# Designing a minibinder for an AcrR family regulator

The target is an AcrR family DNA-binding transcriptional regulator from Actinomycetes.

Target sequence: MVRSDARENRARILEAARQAFAESGDTSMNQIAQRAGVGPGTLYRNFPTREALVLAIYQHEVDQLIGSVPELLATLPPLKALQRWTTDLVSAMRKKHGLGDALSSGAHQAITEQTYGPVIAAITQLLDAGKRDGTIRTDADPGDFLQLTGALWRAASGAKDRSQPMLGLILDGLKAHPQR

Starting binder sequence: MSRREIIYLDLIEISTKEVKEEKFPDYRENWKKILKLATKYYEEGDPSDKAYDEINKAYFLVL

Folding the sequences together gives this model.
Amino acid sequence: MVRSDARENRARILEAARQAFAESGDTSMNQIAQRAGVGPGTLYRNFPTREALVLAIYQHEVDQLIGSVPELLATLPPLKALQRWTTDLVSAMRKKHGLGDALSSGAHQAITEQTYGPVIAAITQLLDAGKRDGTIRTDADPGDFLQLTGALWRAASGAKDRSQPMLGLILDGLKAHPQR
Amino acid sequence: MSRREIIYLDLIEISTKEVKEEKFPDYRENWKKILKLATKYYEEGDPSDKAYDEINKAYFLVL
């Protein structure tokens, strides 16, 4: 039971922190503890530093994003699933960069490095679903799509967020066509 | 020019700028790695999936 209670506290803290940081990057650790309904001691036992909490939020969002692929494909056609998934990926990138000063380089790099494989696998699953049902071109490359998400990220970071129109063009380009 | 050659050239241009402008040390080092890899594989004309995956893994670290 102690392990189960610790998981419940950790989950409450992560959700409260995610919401608080989405509202303001200046949210304090004490404010997060209050929002989560836990004492400050409980918060610091779970997350010894603000950086540890920020990194846990990032990892949790990535895990949720990767885990969302089966449900998206169960409820949406593959191109729509890819659209929703990619929109969420770009949003996660924006949130990560919005927390910039809170991230140290070493721990962030290690977690991001471990995330690459699962992210490529998620893109592959989404593309393969469309290849199987004939809606996505068979030569669609997961690595190429990853490169395009960098362009979407850059488009989202400008003075005007142009990422959604650009994603629309990318998705149009992925539609199945006769062989090259 | 092949699609991968175009991507390598684009990455050379982007990473050259980002090495100078990036404020976070690990991101800057990752941009340096991207520049080195993209330059190498562009000059060698290496179209292999292995070369491309290596670049994409490095690129993911700066997203």
């Amino acid at each position: 039971m102690v392990r189960s209670d610790a998981r419940e506290n950790r989950a409450r803290i992560l959700e409260a922190a995610r919401q608080a940081f989405a509202e303001s990057g200046d949210t304090s650790m004490n404010q997060i503890a209050q929002r989560a309904g836990v004492g400050p001691g409980t918060l610091y036992r779970n997350f010894p530093t603000r950086e540890a909490l920020v990194l846990a939020i990032y990892q949790h969002e990535v895990d949720q994003l990767i885990g969302s692929v089966p449900e998206l494909l169960a409820t949406l056609p593959p191109l729509k699933a890819l659209q929703r998934w990619t929109t969420d990926l770009v949003s996660a990138m924006r949130k990560k960069h919005g927390l910039g000063d809170a991230l140290s380089s070493g721990a962030h790099q290690a977690i991001t490095e471990q995330t690459y494989g699962p992210v490529i696998a998620a893109i592959t699953q989404l593309l393969d679903a469309g290849k199987r049902d004939g809606t996505i071109r068979t030569d669609a490359d997961p690595g190429d799509f990853l490169q395009l998400t960098g362009a979407l990220w850059r488009a989202a970071s400008g003075a005007k967020d142009r990422s959604q129109p650009m994603l629309g063009l990318i998705l149009d380009g992925l539609k199945a066509h006769p062989q090259r | 020019m092949s699609r991968r050659e175009i991507i390598y050239l684009d990455l050379i241009e982007i990473s050259t700028k980002e090495v100078k402008e990036e404020k976070f040390p690990d991101y800057r080092e990752n941009w340096k790695k991207i520049l080195k890899l993209a330059t190498k594989y562009y000059e060698e004309g290496d179209p292999s999936d292995k070369a491309y995956d290596e670049i994409n893994k490095a690129y993911f670290l700066v997203l």

Every structure and binding outcome here is a computed prediction, with no experimental measurement behind it.

## Leucine 11 to histidine and phenylalanine 60 to methionine

Would these binder mutations make a stronger or a weaker candidate? Far weaker, the prediction suggests.

Leu11, in the binder's first helix, only grazes target Gln147, while Phe60, in the third, nestles among target Thr112, Thr115, Tyr116, Val119 and Leu146. The candidate cannot be placed reliably, perhaps because flexible methionine fills that pocket less well than a ring. The starting design remains the current lead.

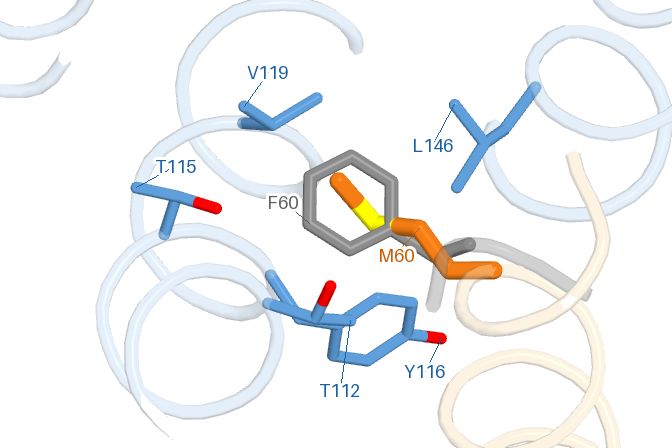
Phenylalanine 60 to methionine, old side chain gray and new orange, with target Thr112, Tyr116 and Leu146 in blue. Here and below, any dashes link polar atoms that lie close in one sampled model; the text follows the consensus of the predictions, so the two can differ.

## Leucine 11 to arginine and leucine 63 to phenylalanine

Is this pair good or bad for binding? Very bad, by prediction.

The binder's terminal Leu63 touches target Met93, and its backbone hydrogen-bonds to target Lys96. No dependable complex emerges to show whether the new charge or the larger ring is responsible. Neither mutation is kept.

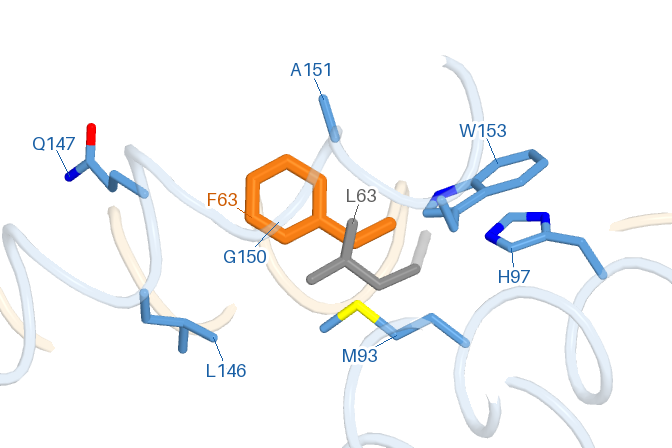
Leucine 63 to phenylalanine, with target Met93, Leu146 and Gly150.

## Leucine 61 to tyrosine and leucine 63 to phenylalanine

Where does this candidate belong: stronger binder, weaker binder or no change? It is predicted to be stronger, and becomes the current lead.

In the third helix, Tyr61 keeps leucine's contacts with target Gln109 and Thr112, exchanges Glu113 for His108, and adds a backbone hydrogen bond to Lys96. Binder Phe63 reaches beyond target Met93 to Leu146 and Gly150, its backbone now bonding to His97. Elsewhere, target Arg154 trades a hydrogen bond with binder Tyr59 for a salt bridge with binder Glu18.

The larger rings plausibly cover more surface, though neither earns the credit alone. Since Phe63 is accepted here, binder Arg11 probably caused the previous setback.

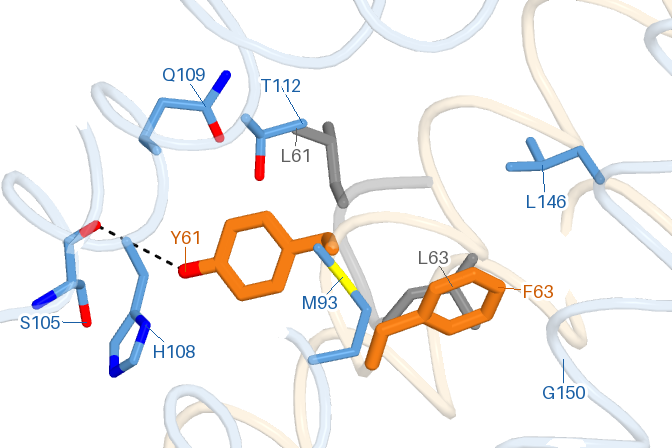
Leucine 61 to tyrosine and leucine 63 to phenylalanine, with target Met93, His108 and Leu146.

## Arginine 4 to proline and tyrosine 59 to phenylalanine

Would these mutations help or hurt the interaction? They are expected to hurt greatly, and are dropped.

In the current lead, Arg4 forms a salt bridge with target Asp141, and Tyr59 lies against target Gln147 and Gly150. The candidate has no trustworthy placement. Proline removes the charge and may distort the first helix, a seemingly harsher change than losing tyrosine's hydroxyl.

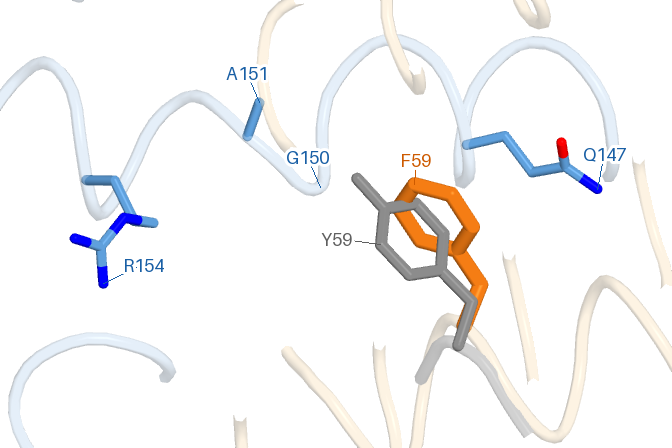
Tyrosine 59 to phenylalanine, with target Gln147, Gly150 and Arg154.

## Glutamate 22 to arginine and aspartate 53 to lysine

What binding outcome should we expect relative to the current lead? It is predicted to be severely impaired, so the lead stands.

The binder's loop residue Glu22 hydrogen-bonds to target His97, and its third-helix Asp53 to target Tyr116. Reversing both charges removes hydrogen-bond acceptors, which may be why no convincing complex forms.

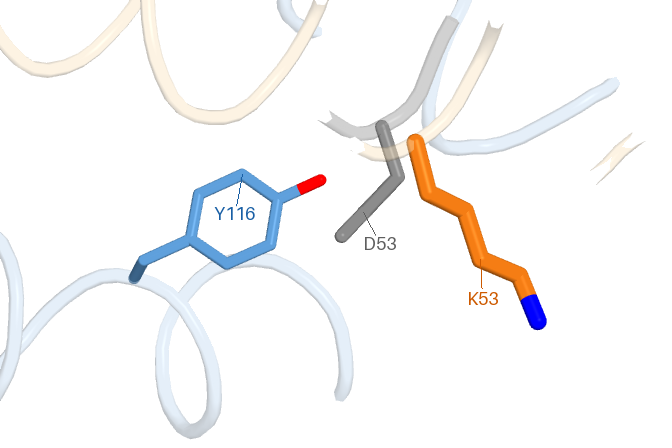
Aspartate 53 to lysine, with target Tyr116.

## Glutamate 22 to aspartate and asparagine 56 to serine

Do these shorter side chains make a stronger or a weaker binder? A far weaker one, as modelled, and it is set aside.

Binder Asn56, in the third helix, contacts target Tyr116 and Leu146 and hydrogen-bonds to Gln147. Serine may lose some of that reach, and aspartate may fall short of target His97, but the candidate's position is too uncertain to tell.

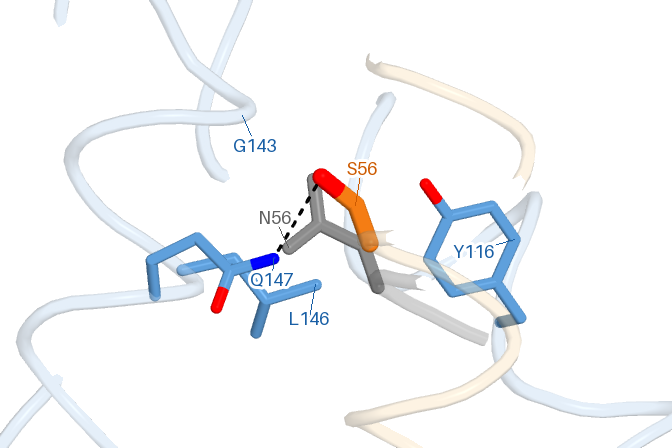
Asparagine 56 to serine, with target Tyr116, Leu146 and Gln147.

## Leucine 11 to isoleucine and asparagine 56 to serine

Is this combination good or bad for binding? Bad, the prediction says, so the current lead stays.

Binder Ile11, like leucine, just brushes target Gln147. Binder Ser56 keeps target Tyr116 and Gln147 but loses Leu146, and the salt bridge to target Arg154 gives way to a hydrogen bond. Serine may be too small here. The milder decline also suggests that binder Asp22 contributed to the previous one.

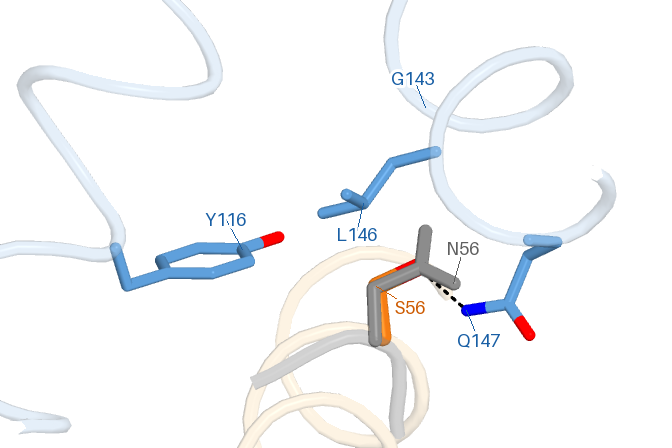
Asparagine 56 to serine, with target Tyr116, Gly143, Leu146 and Gln147.

## Tyrosine 27 to aspartate and tyrosine 59 to tryptophan

Is this a stronger binder, a weaker one or no different? Weaker, by computation, and it is not kept.

Tyr27, in the binder's second helix, rests against target His97 and His108 and hydrogen-bonds to the Lys96 backbone; aspartate makes no lasting contact. Binder Trp59 retains target Gln147 and Gly150 and adds a hydrogen bond to the Gln147 backbone. The missing ring at 27 therefore looks the likelier cause.

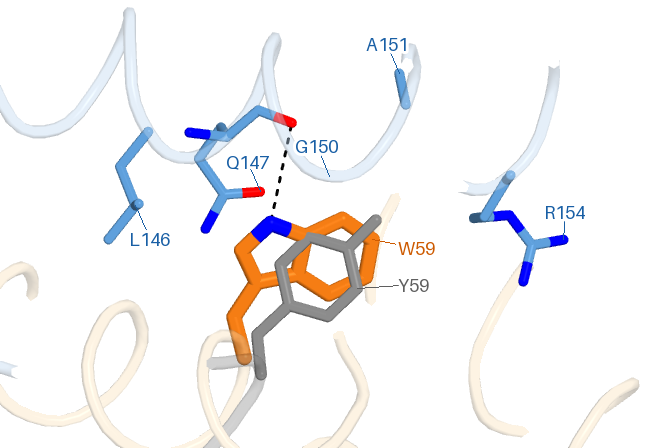
Tyrosine 59 to tryptophan, with target Gln147, Gly150 and Arg154.

## Tyrosine 59 to leucine and phenylalanine 60 to glutamine

Would replacing these third-helix neighbors help or hurt? It hurts predicted binding badly, so both rings stay.

Binder Tyr59 covers target Gln147 and Gly150, while binder Phe60 fills the pocket around target Tyr116 and Val119. No reliable arrangement is found without them. Leucine lacks a flat face, and polar glutamine probably suits the largely nonpolar pocket poorly.

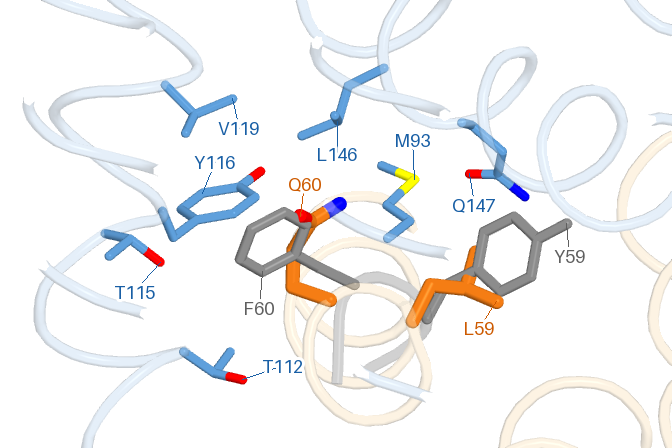
Tyrosine 59 to leucine and phenylalanine 60 to glutamine, with target Tyr116, Val119 and Gln147.

## Aspartate 26 to glutamate and phenylalanine 63 to tyrosine

How should this candidate compare with the current lead? Its binding is expected to be impaired, and it is dropped.

Binder Asp26, in the second helix, touches target Ser105 and His108, whereas glutamate holds neither. Binder Tyr63 preserves the ring's contacts and adds hydrogen bonds to target Thr149 and nearby backbone, but binder Tyr61 loses target Lys96 and His108. The new bonds may not repay these losses or the cost of burying a hydroxyl.

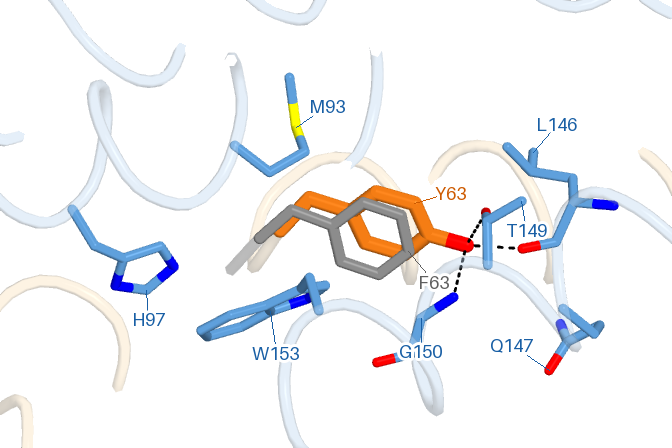
Phenylalanine 63 to tyrosine, with target Met93, Leu146 and Thr149.

## Arginine 3 to asparagine and aspartate 26 to asparagine

Would neutral amides here give a stronger or a weaker candidate? Weaker, it seems from the prediction, leaving the current lead unchanged.

Binder Arg3, in the first helix, forms a salt bridge with target Asp144, but asparagine finds no steady partner. Binder Asn26 keeps target Ser105 and loses His108. Either loss could account for the decline.

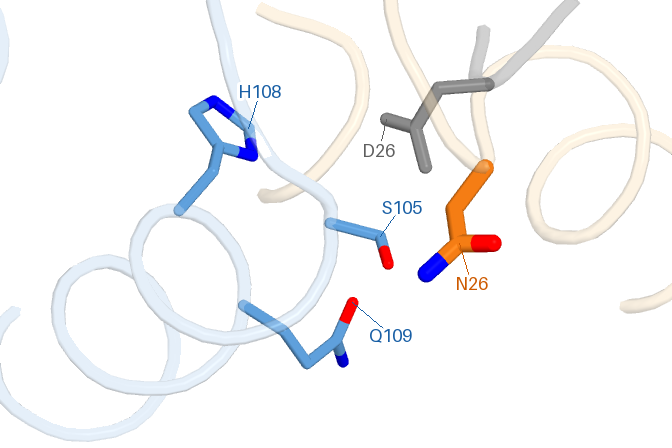
Aspartate 26 to asparagine, with target Ser105, His108 and Gln109.

## Arginine 4 to tyrosine and isoleucine 14 to aspartate

Are these first-helix mutations good or bad for binding? Very bad, as computed, and neither is kept.

Binder Arg4 pairs with target Asp141, and binder Ile14 leans against target Arg154. The candidate cannot be positioned with confidence. Tyrosine cannot make the salt bridge, and aspartate, despite its complementary charge, may be a poor substitute for isoleucine's nonpolar contact.

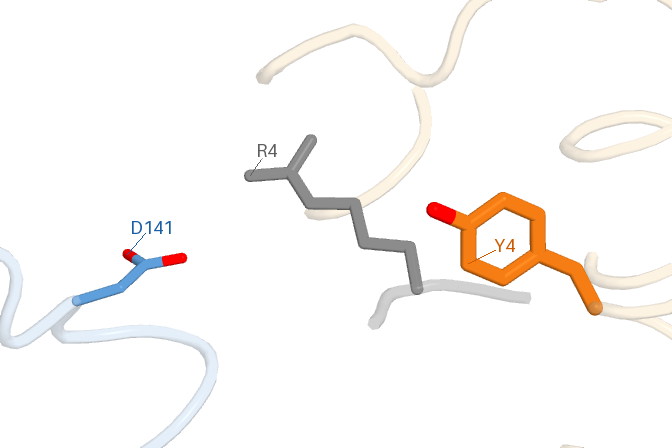
Arginine 4 to tyrosine, laid onto the earlier design's pose, with target Asp141.

## Tyrosine 61 to lysine and phenylalanine 63 to leucine

Which bin fits this pair: stronger, weaker or unchanged? Predicted binding is weaker, so the current lead holds.

Binder Lys61 gains a salt bridge to target Glu113 but gives up the ring's packing against target His108, Gln109 and Thr112. Binder Leu63 retains target Met93 and Gly150 but loses Leu146. The new charge pair apparently cannot make up for the reduced packing.

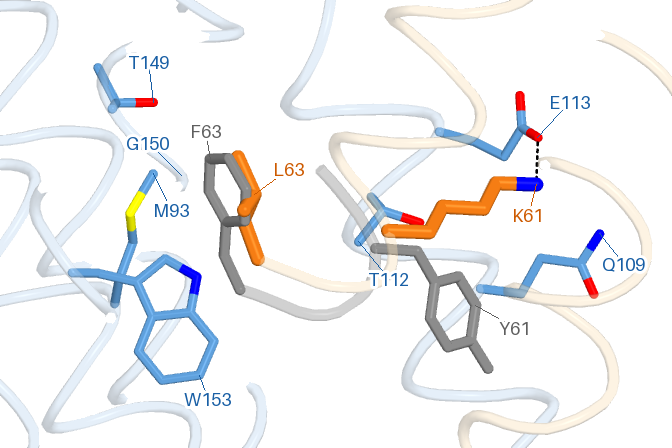
Tyrosine 61 to lysine and phenylalanine 63 to leucine, with target Met93, Thr112 and Glu113.

## Tyrosine 52 to lysine and asparagine 56 to valine

Would these third-helix mutations help or hurt? They are predicted to hurt severely, and are discarded.

Binder Tyr52 lies over target Gly143 and Gln147 and hydrogen-bonds to Asp144. Lysine lacks that broad ring, and valine cannot reproduce the hydrogen bond from binder Asn56 to target Gln147. Together, these changes may explain why no credible complex appears.

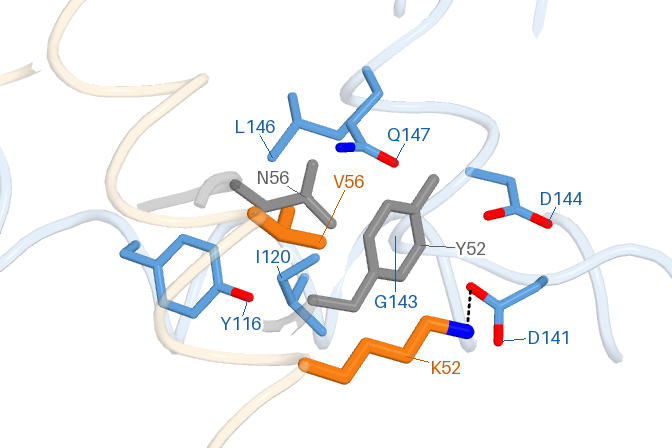
Tyrosine 52 to lysine and asparagine 56 to valine, with target Gly143, Asp144 and Gln147.

## Tyrosine 59 to phenylalanine and phenylalanine 63 to leucine

What is the expected binding outcome here? It is likely comparable to the current lead, which stays in place.

Binder Phe59 keeps target Gln147 and Gly150. Binder Leu63 holds target Met93 but loses Leu146 and Gly150, while binder Arg3 gains a salt bridge to target Asp139. Tolerance of this pair suggests that binder Pro4 and Lys61 were the main liabilities in their respective candidates.

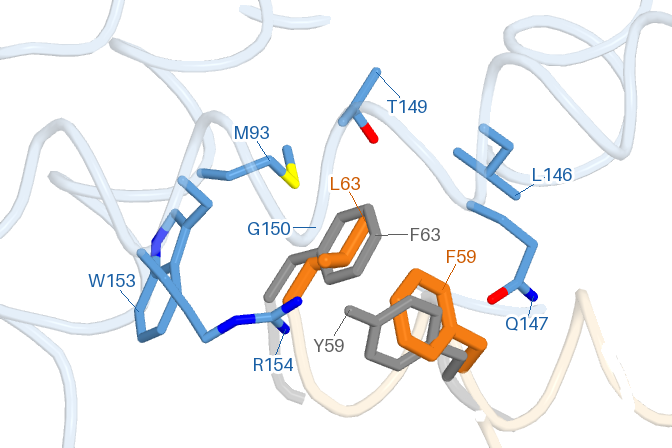
Tyrosine 59 to phenylalanine and phenylalanine 63 to leucine, with target Met93, Gln147 and Gly150.

## Phenylalanine 24 to asparagine and tyrosine 27 to phenylalanine

Would this candidate bind more strongly or more weakly? More strongly, the prediction suggests, and it becomes the current lead.

The binder's loop residue Phe24 sits against target Gly100 and Asp101; asparagine instead hydrogen-bonds to both, plausibly a better match for that polar patch. Binder Phe27 loses tyrosine's bond to target Lys96 but keeps His97 and His108 and adds Gly100. Either mutation, or both, could supply the gain.

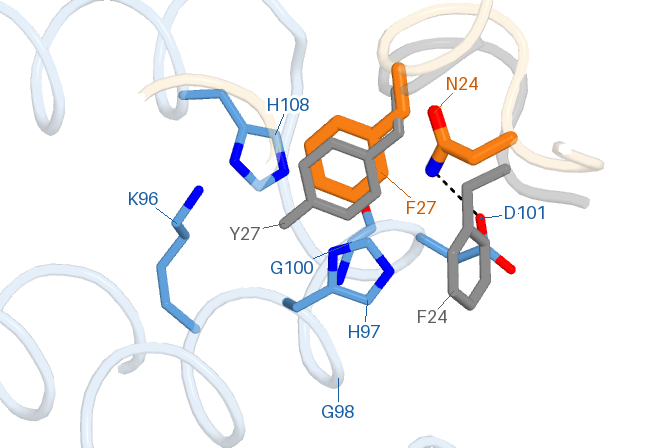
Phenylalanine 24 to asparagine and tyrosine 27 to phenylalanine, with target His97, Gly100, Asp101 and His108.

## What this target wants from a binder

The best design carries Asn24, Phe27, Tyr61 and Phe63. It is predicted to bind far better than the start, with a confidently modelled interface.

Final binder sequence: MSRREIIYLDLIEISTKEVKEEKNPDFRENWKKILKLATKYYEEGDPSDKAYDEINKAYFYVF

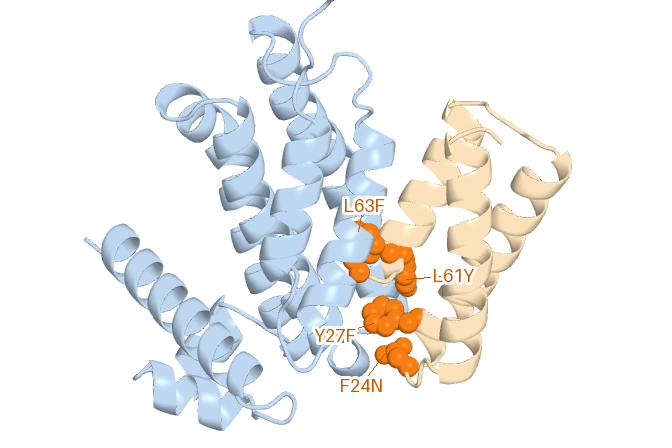
The final complex, target pale blue and binder pale orange, with side chains that differ from the start as orange spheres.

The predictions favor an aromatic-rich third helix: Phe60 in the pocket by target Tyr116, Tyr61 against target His108, and rings at 52 and 59 flanking target Gln147, which also hydrogen-bonds to binder Asn56. Binder position 63 suits a nonpolar side chain near target Met93, position 27 a ring against the target's histidines, and position 24 a hydrogen-bonding amide near target Asp101.

They also favor keeping binder Arg3 and Arg4 opposite the target's aspartates, along with binder Ile14, Glu22, Asp26 and Asp53. They disfavor charge reversals, charged or flexible polar replacements for the helical contact rings, arginine at 11 and proline at 4. Because the mutations come in pairs, each single-position preference remains an inference.